Scientist: The target is an ArnR1-like winged helix-turn-helix domain-containing protein from Parachlamydia.

Target sequence: MSRAKTKDERFMIAVYEEVQDDFDREVDRYEMGNRIGLQSRGVDAICNMLIQANFLKKRSPLTVSLTENGKNLVLRVLQE

Starting nanobody, numbered sequentially: EVQLVESGGGLVQAGGSLRLSCVASGITISGNVLAWYRQPPGNERDWVATIKDGSLVYADSVKGRFTVSRDNAKNTLYLQMNSLEPEDTATYYCWDFMNLIWGQGTLVTVSS

Backbone model:
Amino acid sequence: MSRAKTKDERFMIAVYEEVQDDFDREVDRYEMGNRIGLQSRGVDAICNMLIQANFLKKRSPLTVSLTENGKNLVLRVLQE
Amino acid sequence: EVQLVESGGGLVQAGGSLRLSCVASGITISGNVLAWYRQPPGNERDWVATIKDGSLVYADSVKGRFTVSRDNAKNTLYLQMNSLEPEDTATYYCWDFMNLIWGQGTLVTVSS
């Protein structure tokens, strides 16, 4: 059964869906934020936390990619 | 069974302090990625702070006022909230990123 997901969980799912099987692919963080209705200040806060928690990796000032921990987090979240 | 139980919420005047506790059972909090979230009335749950190993990350709105700590012997995560503002009014939740477990929440009301 699906529960309400936090903004950071929705963000991680958006990244996961964008990269599909290409987990080294970097994505524009603000494009992912737009997809889930998150304002740029919200994107910055969430990305900083997810990078520090090692669920995302900063690739450039605008882009991120999944870490192995991030992929595993999303897979578990989607199975709920 | 994995559980997180928050406590310490209550009514406090602006400028006041509260300390929240999150007691874990069925998991060990050391080595985990744990967080505090809060849900203001009528809003989504918002991220407040995360602890991973020795690293602490705070939302901009709480930096300098809130401090996260843990006591591994008591298997407890703490949120020390100082200089509280009415905008801090929310139900506060403890979250375990590794097990995808929420606590039941504890209500904090800050009166002006």
């Amino acid at each position: 059964m699906s529960r309400a997901k936090t903004k950071d969980e929705r963000f991680m799912i958006a990244v996961y869906e964008e990269v599909q099987d290409d987990f080294d692919r970097e994505v524009d963080r603000y494009e992912m934020g737009n997809r889930i209705g998150l304002q740029s200040r919200g994107v910055d806060a969430i990305c900083n936390m997810l990078i520090q928690a090692n669920f995302l990796k900063k690739r450039s000032p605008l882009t991120v990619s999944l870490t192995e921990n991030g992929k595993n987090l999303v897979l578990r979240v989607l199975q709920e | 069974e994995v559980q997180l139980v928050e406590s310490g919420g209550g009514l406090v005047q602006a400028g006041g302090s509260l300390r929240l506790s999150c007691v874990a059972s069925g998991i060990t909090i050391s080595g985990n990625v744990l967080a505090w979230y809060r849900q203001p009335p009528g809003n989504e749950r918002d991220w407040v702070a995360t602890i991973k190993d020795g690293s602490l990350v705070y939302a901009d709105s709480v930096k300098g006022r809130f401090t996260v700590s843990r006591d591994n012997a008591k298997n407890t995560l703490y949120l020390q909230m100082n200089s509280l503002e009415p905008e801090d009014t929310a139900t506060y939740y403890c979250w375990d990123f590794m097990n995808l477990i929420w606590g039941q929440g504890t209500l904090v009301t800050v009166s002006s």

Colleague: All structures and binding effects here are computed predictions, not measurements.

Scientist: The first round swaps L to D at position 100, in the binder's CDR3. What happens?

Colleague: L100 rests against the target's R76, V77 and E80. The swap ranks far worse, and no reliable pose emerges. Aspartate probably sacrifices nonpolar contact while bringing negative charge near E80.

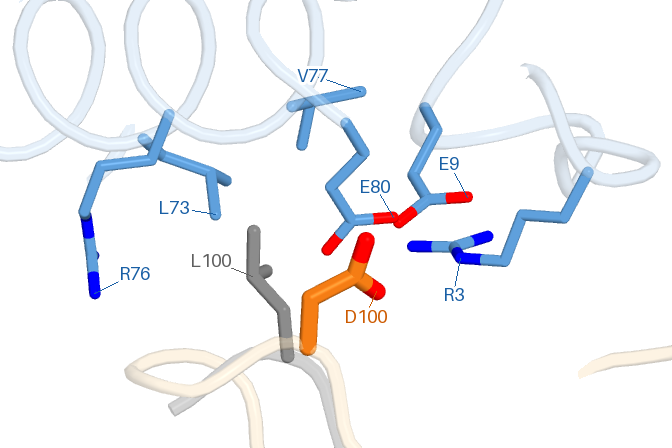
L (gray) to D (orange) at position 100, overlaid on the earlier pose, with target R76, V77 and E80 in blue. Each close-up shows one of several predicted models, with close polar atoms joined by dashes; the text goes by what most predictions agree on, which may be fewer bonds.

Scientist: And F to A at position 97, also in CDR3?

Colleague: F97 lies against the target's M49, F55 and L73. Alanine is predicted to be strongly deleterious. The complex cannot be modelled confidently, plausibly because a methyl group cannot cover that hydrophobic patch.

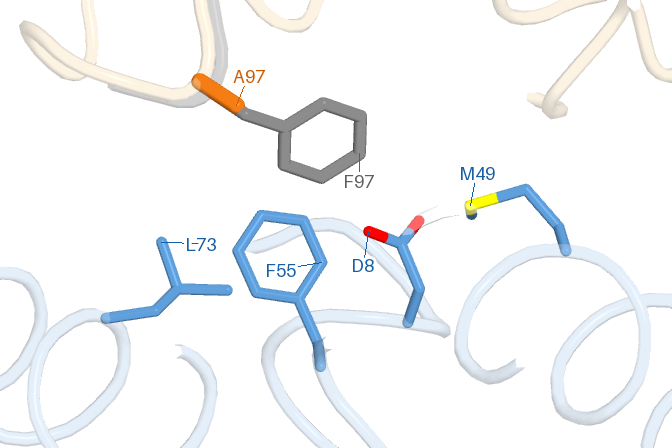
F to A at position 97, overlaid on the earlier pose, with target M49, F55 and L73.

Scientist: What about F to Y at position 97, on that same patch?

Colleague: It ranks worse. Tyrosine keeps target M49 and F55 and hydrogen-bonds to D8, but loses L73, while the binder's Y37 stops packing against D8. Accommodating the hydroxyl may disturb the surrounding fit.

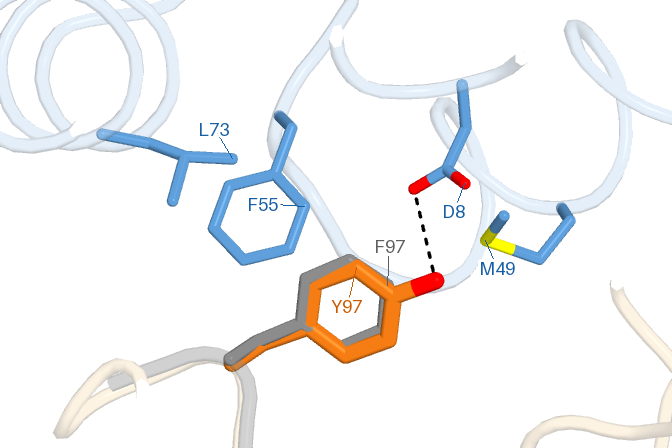
F to Y at position 97, with target D8, M49, F55 and L73.

Scientist: And F to Q at position 97?

Colleague: Replacing the ring on that patch with an amide ranks far worse and leaves the binding mode uncertain. Glutamine is probably too polar and flexible for this surface.

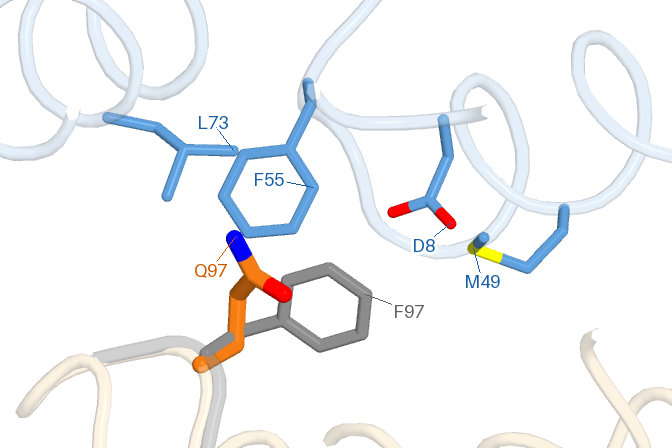
F to Q at position 97, overlaid on the earlier pose, with target M49, F55 and L73.

Scientist: How does T to V at position 50, in CDR2, fare?

Colleague: T50 only grazes the target's M49. Valine is predicted to be strongly beneficial and enters the working design. It packs against M49, likely because a methyl suits methionine better than a hydroxyl does. Binder K52 also gains contact with target N54, and binder N99 a backbone hydrogen bond to target R76, although binder D46 now sits near the like-charged target D8.

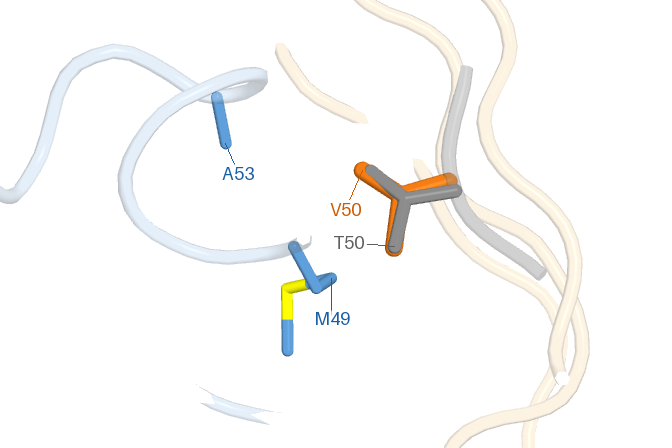
T to V at position 50, with target M49 and A53.

Scientist: What about M to E at position 98, in CDR3?

Colleague: M98 makes a backbone hydrogen bond to target R76. The swap is predicted to be neutral, so methionine stays. Glutamate merely brushes R76, forming no salt bridge. The binder's F97 gains a backbone bond to R76 as N99 loses one, which may partly compensate.

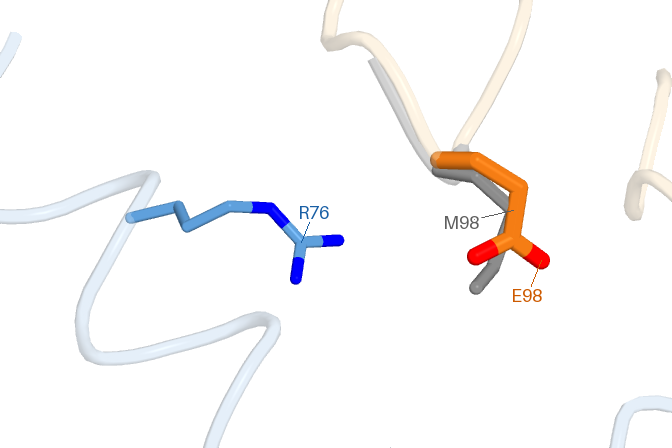
M to E at position 98, with target R76.

Scientist: And V to M at position 33, in CDR1?

Colleague: V33 sits against target F55. Methionine ranks far worse. It contacts target M49, Q52 and A53 instead, while the binder's K52, V57 and F97 lose their respective contacts with N54, M49 and L73. The longer side chain seems to shift the whole fit.

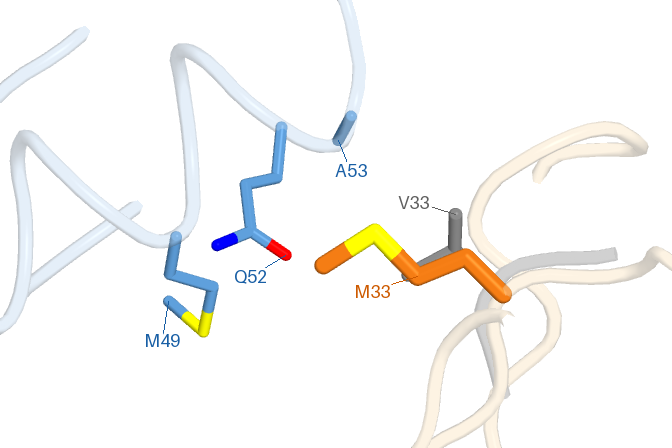
V to M at position 33, the old binder overlaid on the new pose, with target M49, Q52 and A53.

Scientist: What does W to D at position 95, in CDR3, do?

Colleague: W95 makes only glancing contact with target R3 and E9. Aspartate is predicted to be highly deleterious. It has no stable target contact, binder N99 loses its bond to R76, and binder W102 leaves target T6. Negative charge near E9 may be responsible.

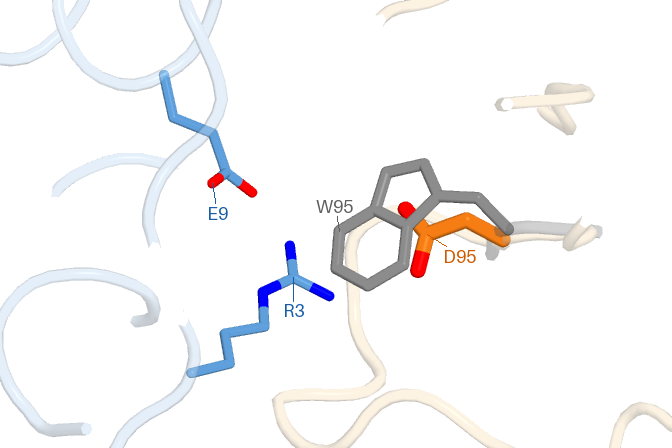
W to D at position 95, with target R3 and E9.

Scientist: And L to Y at position 100?

Colleague: In the working design, L100 touches target R76 and V77. Tyrosine ranks better and is carried forward. It keeps both contacts, adds E80 and hydrogen-bonds to target R3. That longer reach may outweigh the loss of binder M98's backbone bond to R76.

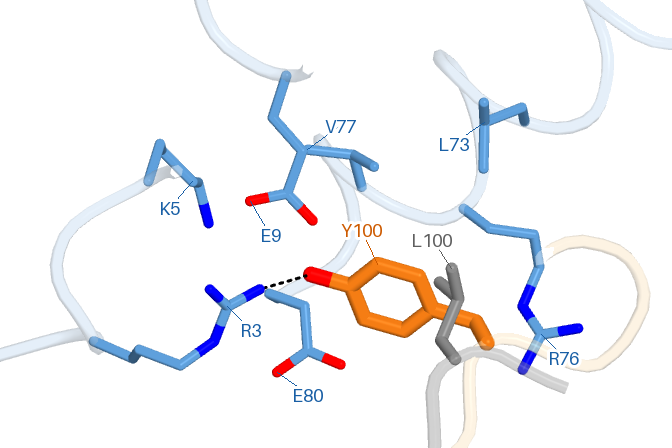
L to Y at position 100, with target R3, R76, V77 and E80.

Scientist: How about F to L at position 97?

Colleague: F97 now rests on target F55 and L73. Leucine is predicted to be deleterious. It retains only F55, although binder Y100 picks up target L73 and E9, and binder W95 packs against E9. Hydrophobicity alone apparently cannot replace the ring's broad face.

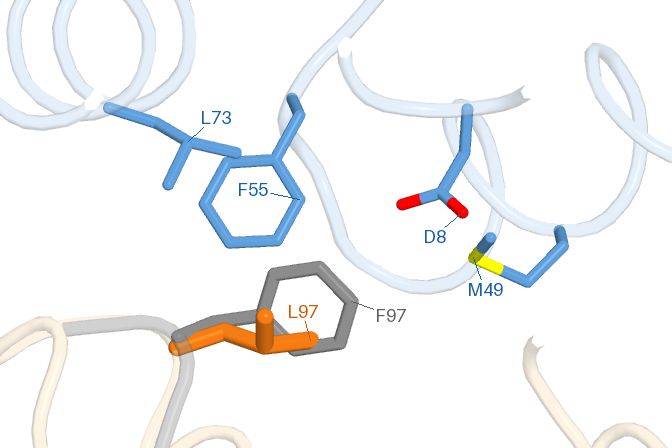
F to L at position 97, with target F55 and L73.

Scientist: And V to I at position 57, in CDR2?

Colleague: V57 contacts M49 and Q52 on a target helix. The ranking hardly moves, and valine stays. Isoleucine touches the same residues, so its extra carbon seems to add little.

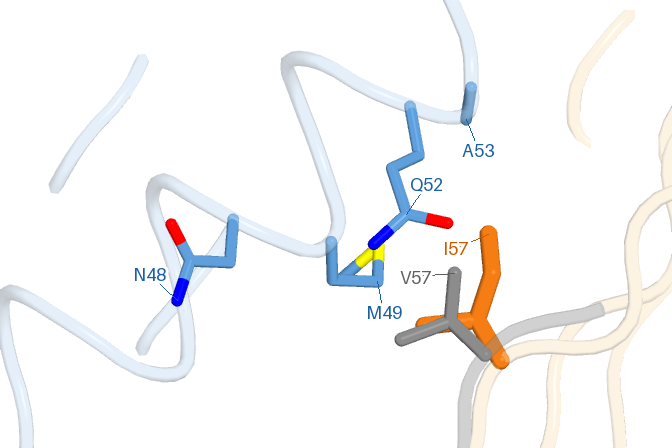
V to I at position 57, with target M49 and Q52.

Scientist: What happens with V to S at position 50?

Colleague: V50 leans on target M49. Serine ranks far worse, with no dependable pose. Together with the threonine comparison, this suggests that M49 favors a nonpolar partner.

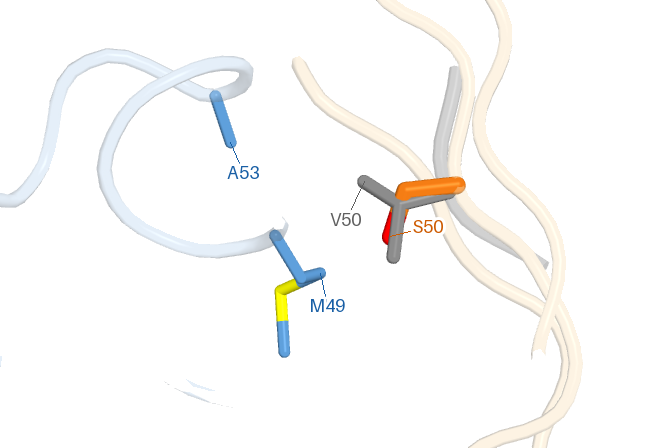
V to S at position 50, overlaid on the earlier pose, with target M49 and A53.

Scientist: And V to T at position 33, where valine meets target F55?

Colleague: That is predicted to be strongly deleterious. Threonine still touches F55, but binder M98, which also rests on that ring in the working design, loses it. As the shapes are similar, the likely cost is a hydroxyl in a hydrophobic spot.

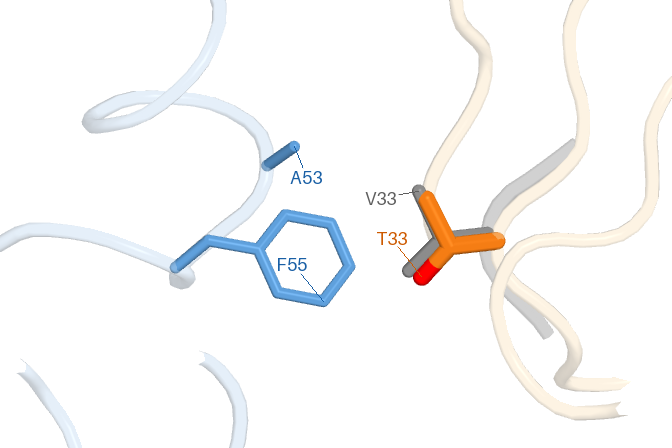
V to T at position 33, with target A53 and F55.

Scientist: What about Y to W at position 100?

Colleague: Y100 hydrogen-bonds to target R3 and lies along R76, V77 and E80. Tryptophan ranks far worse. It keeps that packing, adds L73 and trades the R3 bond for one to E80. However, binder M98 loses F55 and binder N99 loses R76, so the bulkier ring may displace its CDR3 neighbors.

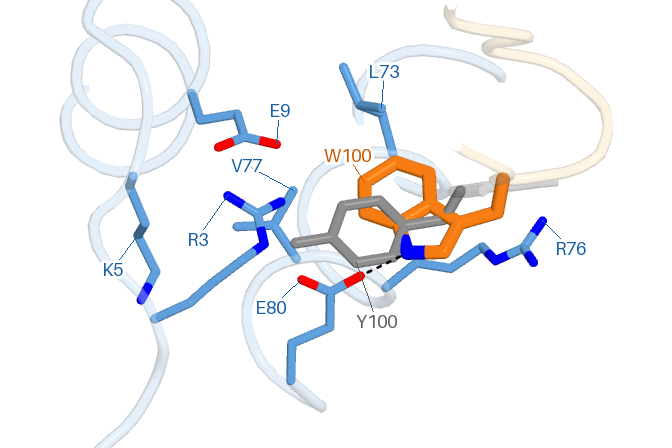
Y to W at position 100, with target R3, L73, R76, V77 and E80.

Scientist: And M to L at position 98?

Colleague: M98 contacts target F55. This swap is predicted to be neutral and is not kept. Leucine meets F55 too, presumably offering a comparable nonpolar surface.

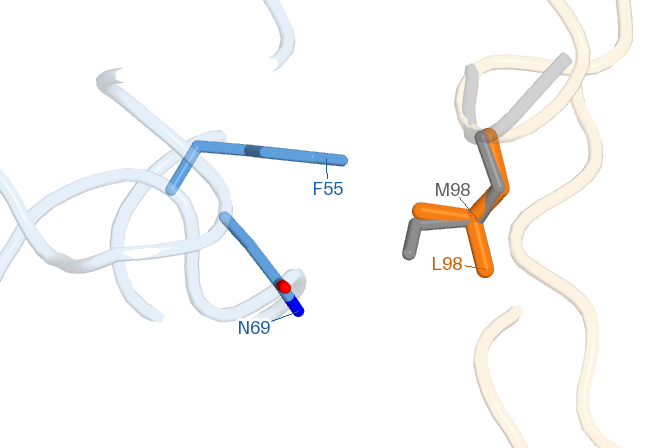
M to L at position 98, with target F55 and N69.

Scientist: How does W to H at position 95 fare?

Colleague: W95 now only skims target E9 and L73. Histidine is predicted to be beneficial and joins the working design. It makes no lasting target contact itself, but the binder's framework R45 gains packing against R3, and Y100 a hydrogen bond to E9. A smaller ring may let nearby residues settle without introducing aspartate's negative charge.

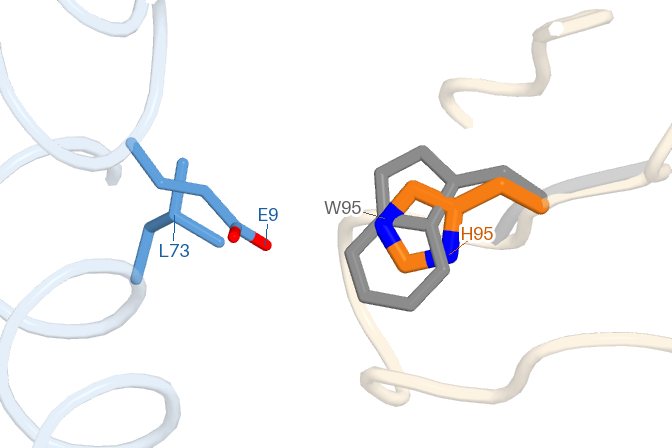
W to H at position 95, with target E9 and L73.

Scientist: And Y to L at position 100, with H95 in place?

Colleague: Y100 bonds to target R3 and E9 and rests on R76, V77 and E80. Leucine ranks about the same, so tyrosine stays. Leucine keeps the packing without those bonds, while binder R45 loses target R3 and T6, and binder N99 loses R76. The contacts don't explain the tie; tyrosine's earlier advantage may depend on position 95.

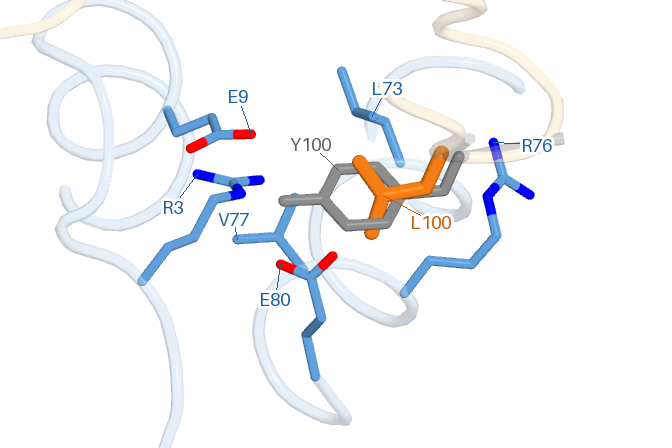
Y to L at position 100, with target R3, E9, R76, V77 and E80.

Scientist: Which design ranks best overall?

Colleague: The one combining T to V at position 50, W to H at position 95 and L to Y at position 100. It ranks far better than the start, with a confidently predicted interface.

Its sequence is: EVQLVESGGGLVQAGGSLRLSCVASGITISGNVLAWYRQPPGNERDWVAVIKDGSLVYADSVKGRFTVSRDNAKNTLYLQMNSLEPEDTATYYCHDFMNYIWGQGTLVTVSS

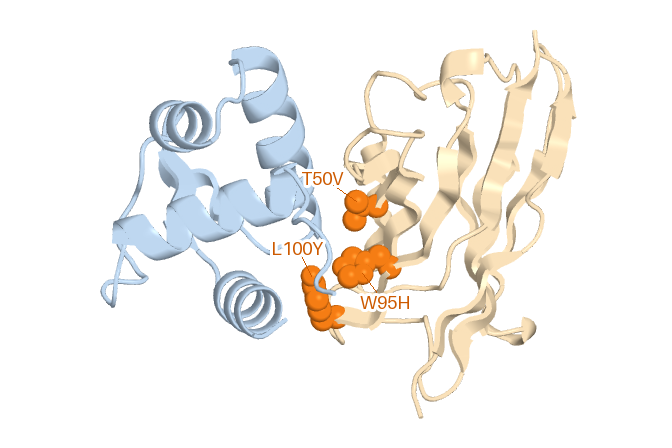
The final complex, with the target pale blue, the binder pale orange and the changed side chains as orange spheres.

Scientist: What does this target want from a binder?

Colleague: The predictions favor closely fitted nonpolar side chains over the target's M49, F55 and L73: phenylalanine at binder position 97 and valines at 33 and 50. Position 100 suits tyrosine, or equally leucine alongside H95, against target R76, V77 and E80. Histidine is preferred at 95, while 57 and 98 tolerate the swaps tried.

The binder's framework also contributes in the model, though no round tests it: Y37 hydrogen-bonds to target D8, E44 forms salt bridges with target K7 and R10, and W47 covers target A45 and M49.

The predictions disfavor polar side chains at 33, 50 and 97, losing the ring at 97, oversized residues at 33 and 100, and aspartate at 95 or 100.